# Mutations in a minibinder against Gp104

Target, Gp104: MRQWEVYVDGSYNVKTEVYGGAYLASCAELSEGAFQNSFSANKPDWVGSRNVSGELGAVILFLKTNMELSLLESGDEVIFYYDYTGIQKWADDEWKANKVPSKVYKQYIEMVRSKGISIRFEKVKAHTGVELNETVDNLAKKAVGIE

Starting binder: MRRRLLREFRRALERFFRENGVEVDPSQLERYTLIFFNYYRGSPERRQRILRGLYNLGENRELRALIDFFDYYLRRQ

Modelled complex:
């Protein structure tokens, strides 16, 4: 039974109209090092939600990839450290999911939980000096071409 | 033991990458070692899922070498 700590963030490039996200994940049971990834996209139904779509996408990217690789399995727990309130609110059914990004995200979280993976959320406080949050923010910006 | 087997896999994988001219960041090597550990001990169904996951990470020399390593190592058993 593994516990994952995952920092997520999203970004949006107003010049190119590309959204994207990144994650920085650790699991002491598997490795001393962090696992990271990022993405960028411009899907029409997602791009309007800008950096929010990036952060939602980062959560999905972490879950999908690591489940496929058998690094995340039934009985494991994931703690997501997030910035945008909707990351938690939609996942826990406290906000109505009315747009494509939030609907897809909510459905994906429900599917993952149904496989026996525990998902919790911890909101990152602004200006706390958390190095991992700063690292993931930079990865998300780089993914969408902001340096 | 699990730790001993992982150290063996890490060393074998690092050697294989080096011999094939593939430079791999240490944190990526750690991730690849864990992925191979899951593959090595996996059922045929789990192995198929892992290969799908690797294709979803992308297609490049590094990931092709990793998949080649799976076959290489298992044939030596």

All structures and changes in binding described here were computed, not measured.

## Binder helices 2 and 3 around target Leu69

The first mutant carried Leu54→Arg in binder helix 3, and its predicted binding outlook was negative relative to the starting design. Leu54 had rested against target Leu69, whereas the mutant could not be placed reliably on the target. A charged side chain probably suited this hydrophobic neighbour poorly. The starting design remained the running best.

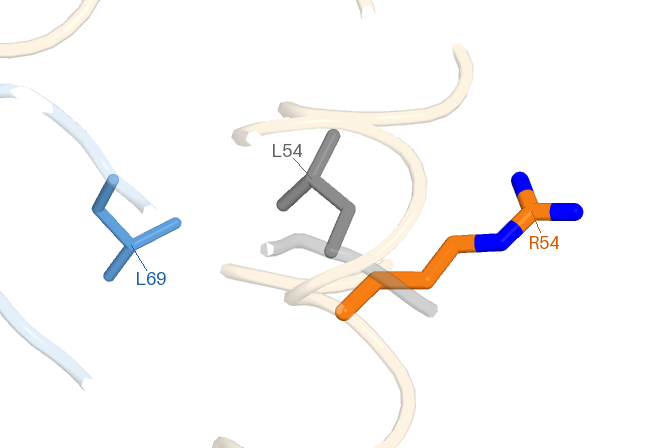
Leu54→Arg beside target Leu69, with the old side chain in gray, the new one in orange and target residues in blue. Here and below, any dashes link polar atoms that lie close in one sampled model; a bond that most other predictions lack is treated as absent in the text.

Binding after Leu57→Tyr, also in helix 3, was predicted to be weaker. Leu57 had packed against target Thr65 and Leu69, and no dependable binding mode emerged with tyrosine. The larger, hydroxyl-bearing ring may have fitted poorly against this target helix. The mutation was dropped.

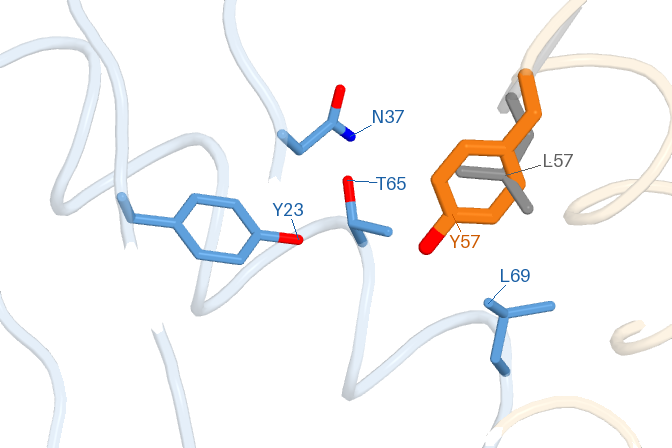
Leu57→Tyr with target Tyr23, Asn37, Thr65 and Leu69.

Against the target, the form with Leu34→Met in helix 2 and Arg49→Tyr in helix 3 was predicted to perform worse than the running best. Leu34 had contacted target Leu30, and Arg49 had lain against target Glu68. Losing a positive charge beside that glutamate could have mattered, but the mutant's placement was uncertain and the mutations were not separated. Neither was kept.

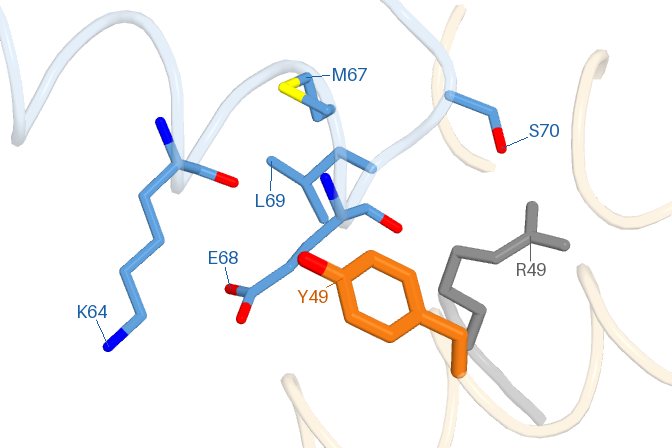
Arg49→Tyr, overlaid on the earlier design's pose, near target Lys64, Glu68 and Leu69.

The variant with Asn38→Phe in helix 2 and Leu57→Arg showed reduced predicted binding and was set aside. Asn38 had hydrogen-bonded to the backbone of target Leu69 and Ser70, which a phenylalanine side chain cannot do, while arginine put a charge where Leu57 had met target Thr65 and Leu69. No reliable complex was obtained, and either mutation could have been responsible.

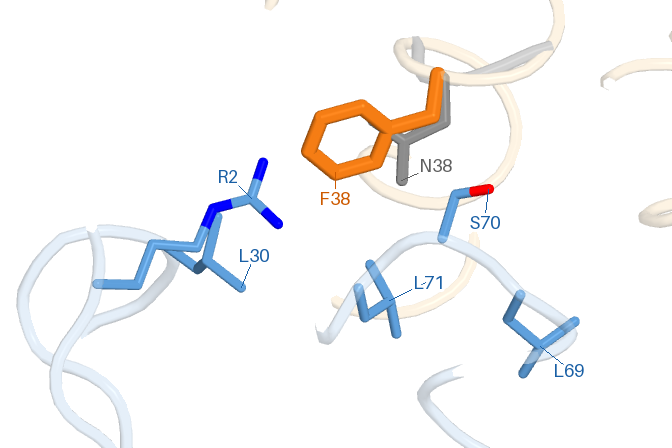
Asn38→Phe, overlaid on the earlier design's pose, near target Leu69, Ser70 and Leu71.

For Asn38→His with the helix 3 mutations Ile50→Val and Asn56→Asp, the computed binding outlook was negative. Asn38 and Ile50 had both engaged target Leu69 and Ser70, and Asn56 had hydrogen-bonded to target Glu68. Aspartate might have repelled that glutamate, although the new contacts could not be established. The running best was unchanged.

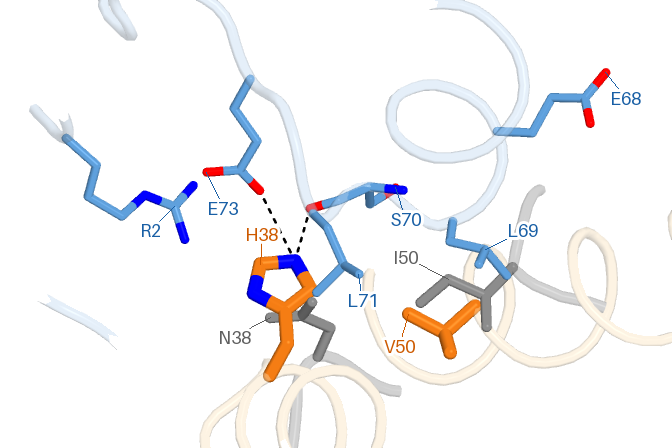
Asn38→His and Ile50→Val with target Arg2, Glu68, Leu69 and Ser70.

Binding after Arg2→Gln in helix 1 and Gly53→Asp in helix 3 was predicted to be far weaker, and both were discarded. Binder Arg2 had sat near the like-charged target Arg2, while Gly53 had only grazed target Glu68 and Leu69. The mutant had no well-defined placement. Any relief of repulsion by glutamine was plausibly outweighed by a new carboxylate beside target Glu68.

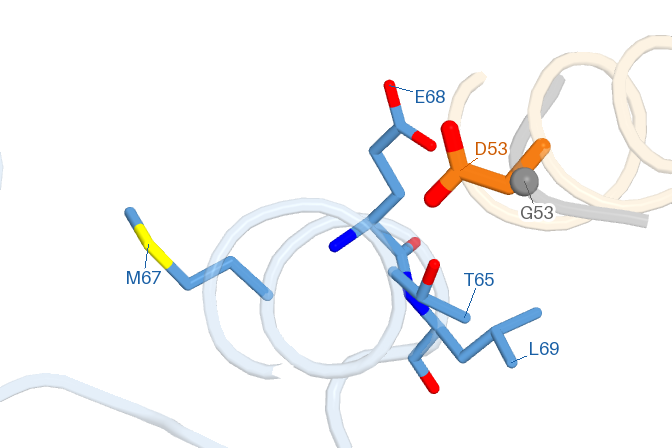
Gly53→Asp, overlaid on the earlier design's pose, near target Thr65, Glu68 and Leu69.

The form combining Leu34→Lys and Leu57→Tyr performed worse than the running best in the predictions. The leucines had covered target Leu30 and the Thr65 and Leu69 patch, respectively, and the mutant's contacts were unresolved. Because Tyr57 had already been unfavourable alone, the effect of lysine could not be judged. The pair was not retained.

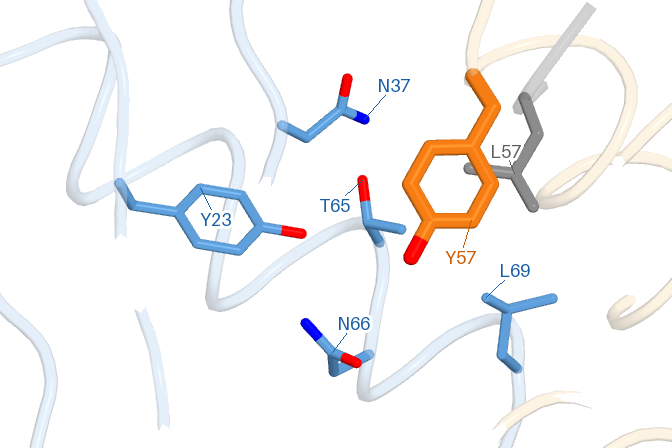
Leu57→Tyr with target Thr65, Asn66 and Leu69.

The Leu54→Phe and Leu57→Ile variant showed reduced modelled binding and was dropped. Both leucines had touched target Leu69, and their replacements gave no trustworthy pose. Since both new residues were hydrophobic, the result suggested that size and branching also mattered on this face of helix 3.

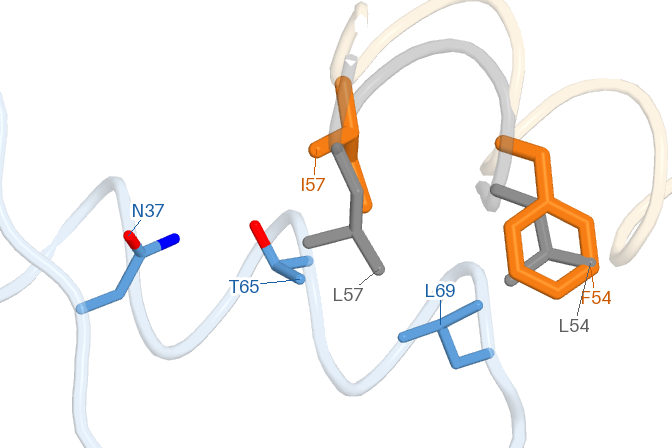
Leu54→Phe and Leu57→Ile, overlaid on the earlier design's pose, with target Asn37, Thr65 and Leu69.

With Ile35→Pro in helix 2 and Leu54→Arg, the predicted binding outlook was strongly negative. Ile35 had packed against target Leu69 and Leu71, and Leu54 against target Leu69; the mutant could not be positioned with confidence. The loss exceeded that with Arg54 alone, probably because proline, which lacks a backbone amide hydrogen, disturbed the helix. The starting design stayed in place.

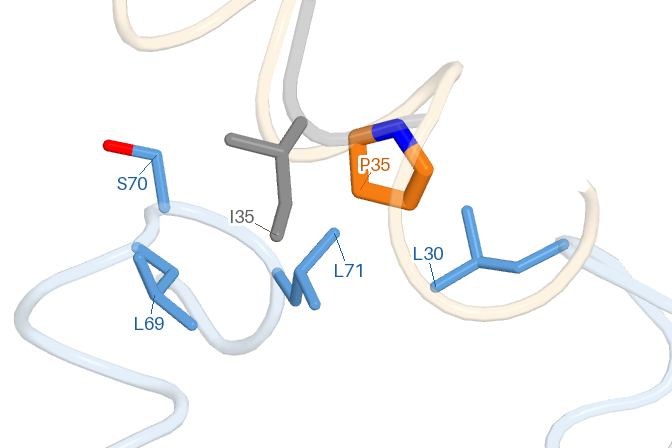
Ile35→Pro, overlaid on the earlier design's pose, near target Leu30, Leu69 and Leu71.

Binding after Arg2→Glu and Gly53→Ser was predicted to be about the same. Binder position 2 exchanged one like-charged neighbour, target Arg2, for another, target Glu29. Where glycine had made little contact, Ser53 hydrogen-bonded to target Ser70 in a shifted pose. Binder Leu6 and Leu34 reached target Glu29, but binder Asn56 lost its hydrogen bond to target Glu68. Gains and losses apparently balanced, and the mutant was not adopted.

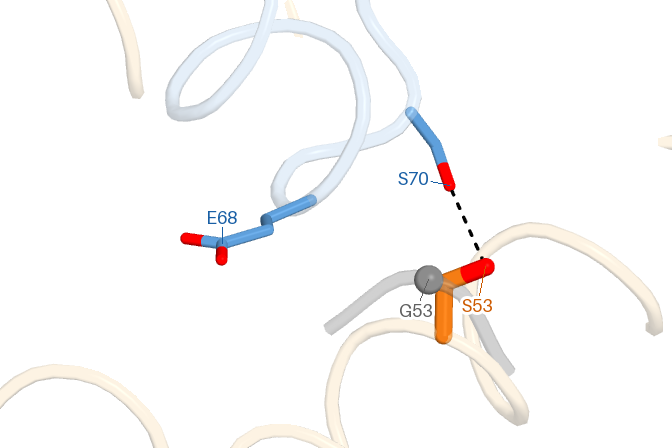
Gly53→Ser with target Glu68 and Ser70, the old binder overlaid on the new pose.

## Binder helix 2 and the target strands

Against the target, the Ile35→Ala form was predicted to perform better than the running best, and replaced it. Alanine kept the contact with target Leu69 but gave up target Leu71. The binder shifted, so that its Ser27 hydrogen-bonded to the backbone of target Gln36, its Glu30 met target Phe35, and its Arg31 hydrogen-bonded to target Asn66. Although binder Asn38 and Leu54 lost some packing, the smaller side chain may have let helix 2 settle more favourably.

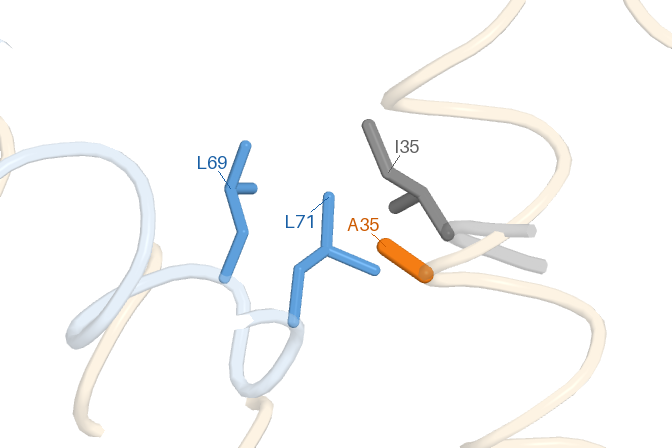
Ile35→Ala with target Leu69 and Leu71.

The variant with Arg31→His, Asn38→Glu and the reversion Ala35→Ile showed improved predicted binding and became the running best. The pose shifted again. His31 kept arginine's contacts with target Phe35 and Asn66 but not those with Leu69 and Leu71, both of which Ile35 now covered. Glu38 traded a hydrogen bond to the backbone of target Ser70 for a salt bridge with target Arg2 and packing against target Leu71. Binder Leu34 also reached target Trp4 and Leu30. No single mutation could be credited, but the preferred size at position 35 seemed to depend on its neighbours.

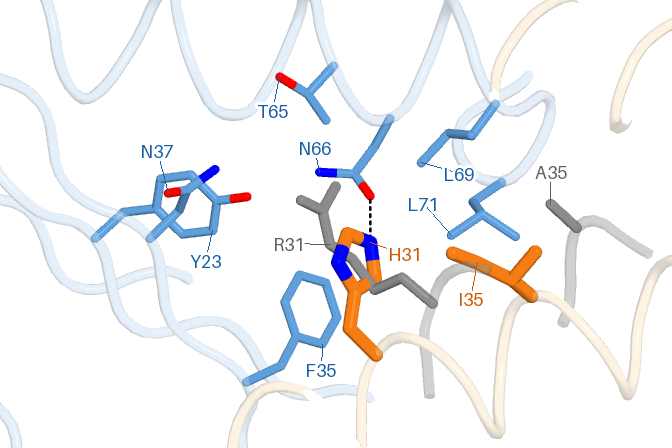
Arg31→His and Ala35→Ile with target Phe35, Asn66, Leu69 and Leu71.

## Binder helix 3 and the flanking contacts

For Leu54→Phe with Leu57→Val, the computed binding outlook was strongly negative, and neither was kept. Phe54 still touched target Leu69, but Val57 left that residue for target Thr65 and Glu68. Binder Ile35 also lost target Leu69, and binder Ser27 lost its hydrogen bond to target Gln36. Reshaping helix 3 thus appeared to disturb helix 2 as well.

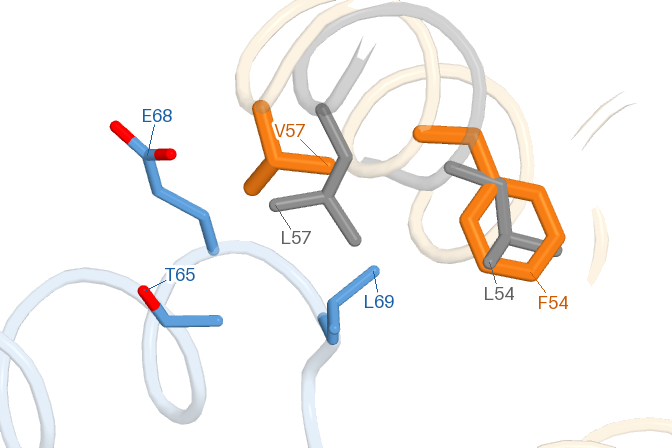
Leu54→Phe and Leu57→Val with target Thr65, Glu68 and Leu69.

Binding after Gly53→Thr was predicted to be weaker. Threonine packed against target Glu68 and Leu69, which glycine had scarcely reached, and hydrogen-bonded to the glutamate. However, the binder moved: its Ser27 lost target Gln36, and its His31 lost the hydrogen bond to target Asn66. Accommodating the branched side chain probably cost more than the new contacts returned, and the mutation was dropped.

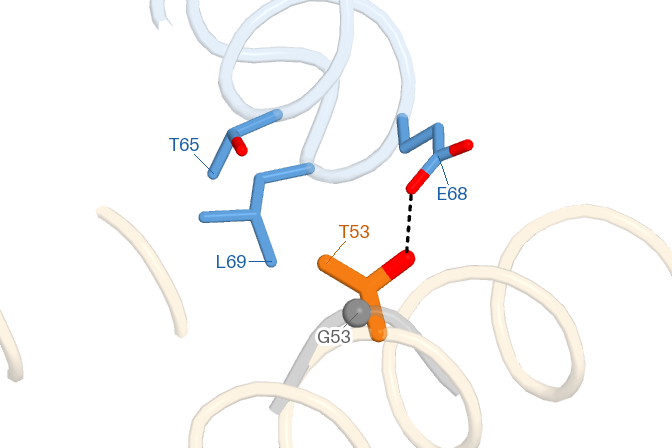
Gly53→Thr with target Thr65, Glu68 and Leu69, the old binder overlaid on the new pose.

The form with Leu6→Val in helix 1 and Leu54→Val was predicted to outperform the running best, and both mutations were carried forward. Leu6 had packed against target Glu29 and Leu54 against target Leu69, whereas the valines only brushed target Leu30 and Leu69, respectively. Binder Arg2, Arg7 and Glu30 gained contacts with target Leu30, Glu32 and Gly33, in that order, while binder Asn56 lost target Glu68. The valines' own contacts did not explain the improvement, which may have been indirect.

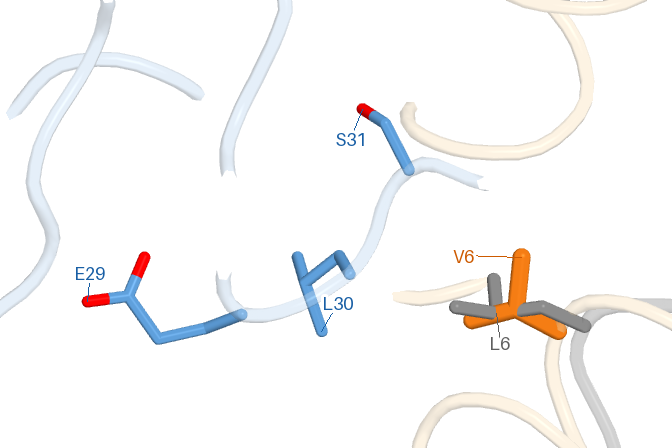
Leu6→Val with target Glu29, Leu30 and Ser31.

The Glu38→Asn and Ile50→Arg variant showed greatly reduced predicted binding and was discarded. The binder took a different pose, in which Asn38 had no consistent partner to replace target Arg2 and Leu71. Ile50 had lightly touched target Leu69 and Ser70, and Arg50 merely skimmed target Glu68. The lost salt bridge, the long charged side chain at position 50, or both could have been responsible.

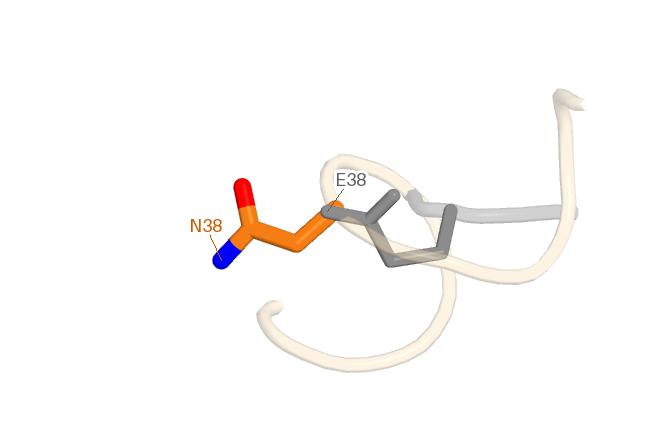
Glu38→Asn, the old binder overlaid on the new pose, with no target residue near enough to be drawn.

The predicted binding outlook for Gly53→Ala was positive, and this mutant became the running best. The added methyl group turned a marginal approach to target Glu68 and Leu69 into packing. Binder Arg3 took over from binder Arg7 in a salt bridge with target Glu32, although binder Ile35 lost target Leu71. Alanine favours helices and probably filled a space too tight for threonine or aspartate.

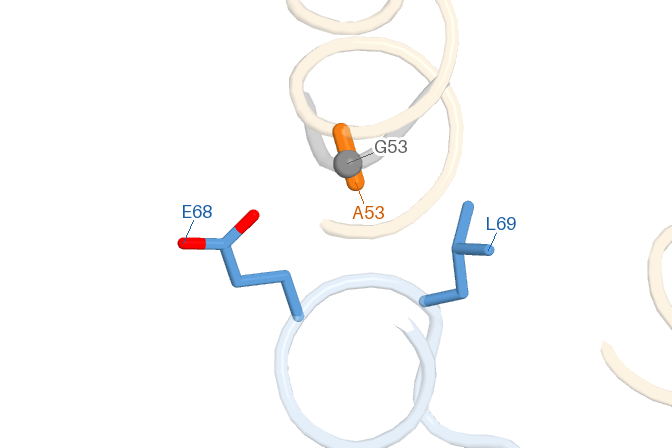
Gly53→Ala with target Glu68 and Leu69.

## Binder helix 2 beside target Ser31 to Phe35

Binding after Glu30→Thr and Tyr32→Phe was predicted to be stronger, and both were kept. Thr30 preserved glutamate's packing against target Gly33, Ala34 and Phe35 but lost its hydrogen bond to target Ser31. Neither aromatic residue at binder position 32 made a persistent target contact. The pair removed a charge and a phenolic hydroxyl, but the contacts did not account for the gain.

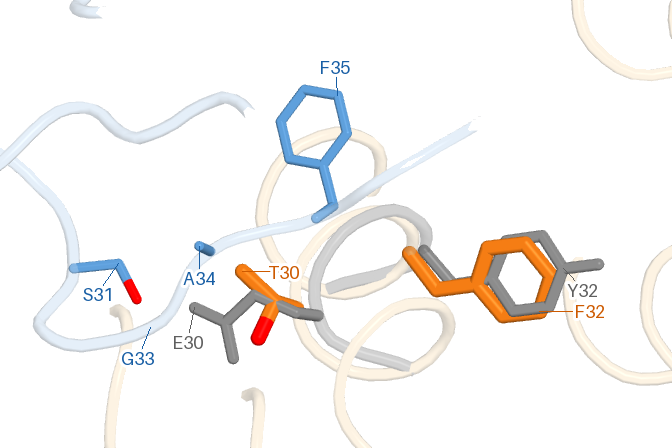
Glu30→Thr and Tyr32→Phe with target Ser31, Gly33, Ala34 and Phe35.

## The complete interface

This last mutant was the best overall, with a confidently modelled interface and far better predicted binding than the starting design. It carried Leu6→Val, Glu30→Thr, Arg31→His, Tyr32→Phe, Asn38→Glu, Gly53→Ala and Leu54→Val.

Final binder: MRRRLVREFRRALERFFRENGVEVDPSQLTHFTLIFFEYYRGSPERRQRILRAVYNLGENRELRALIDFFDYYLRRQ

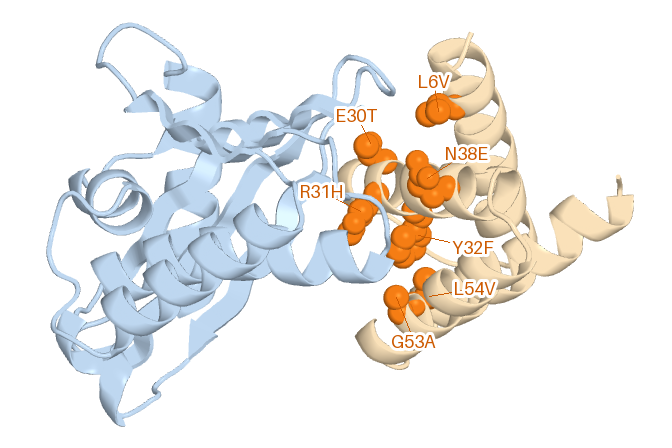
The final complex, with the target in pale blue, the binder in pale orange and side chains that differ from the start as orange spheres.

The predictions favoured a hydrophobic centre of closely fitting aliphatic side chains. Binder Leu34 lay against target Trp4, Leu30, Phe35 and Leu71, while binder Ile35, Ala53 and Leu57 surrounded target Leu69. Alanine was the best residue tried at position 53, a gain shown by a single mutation. Position 35 accepted alanine or isoleucine depending on context, position 54 accepted leucine or valine, and every mutant that replaced Leu57 fared worse.

Around this centre, the favoured designs matched the target's polar groups and charges. Binder Glu38 paired with target Arg2, binder Arg3 and Arg7 with target Glu32, and binder Arg46 with target Glu73. Binder Ser27 hydrogen-bonded to the backbone of target Gln36 and binder His31 to target Asn66, while binder Thr30 lay along target Gly33 to Phe35. These preferences rested on modelled contacts and combined mutations, so their individual contributions remained uncertain.

The predictions argued against arginine at binder position 54, tyrosine at 57, threonine at 53 and proline at 35 and, less directly, against phenylalanine at 54 and aspartate at 53. Overall, they favoured compact nonpolar side chains around target Leu69 that left helix 2 in contact with target Phe35, Gln36 and Asn66.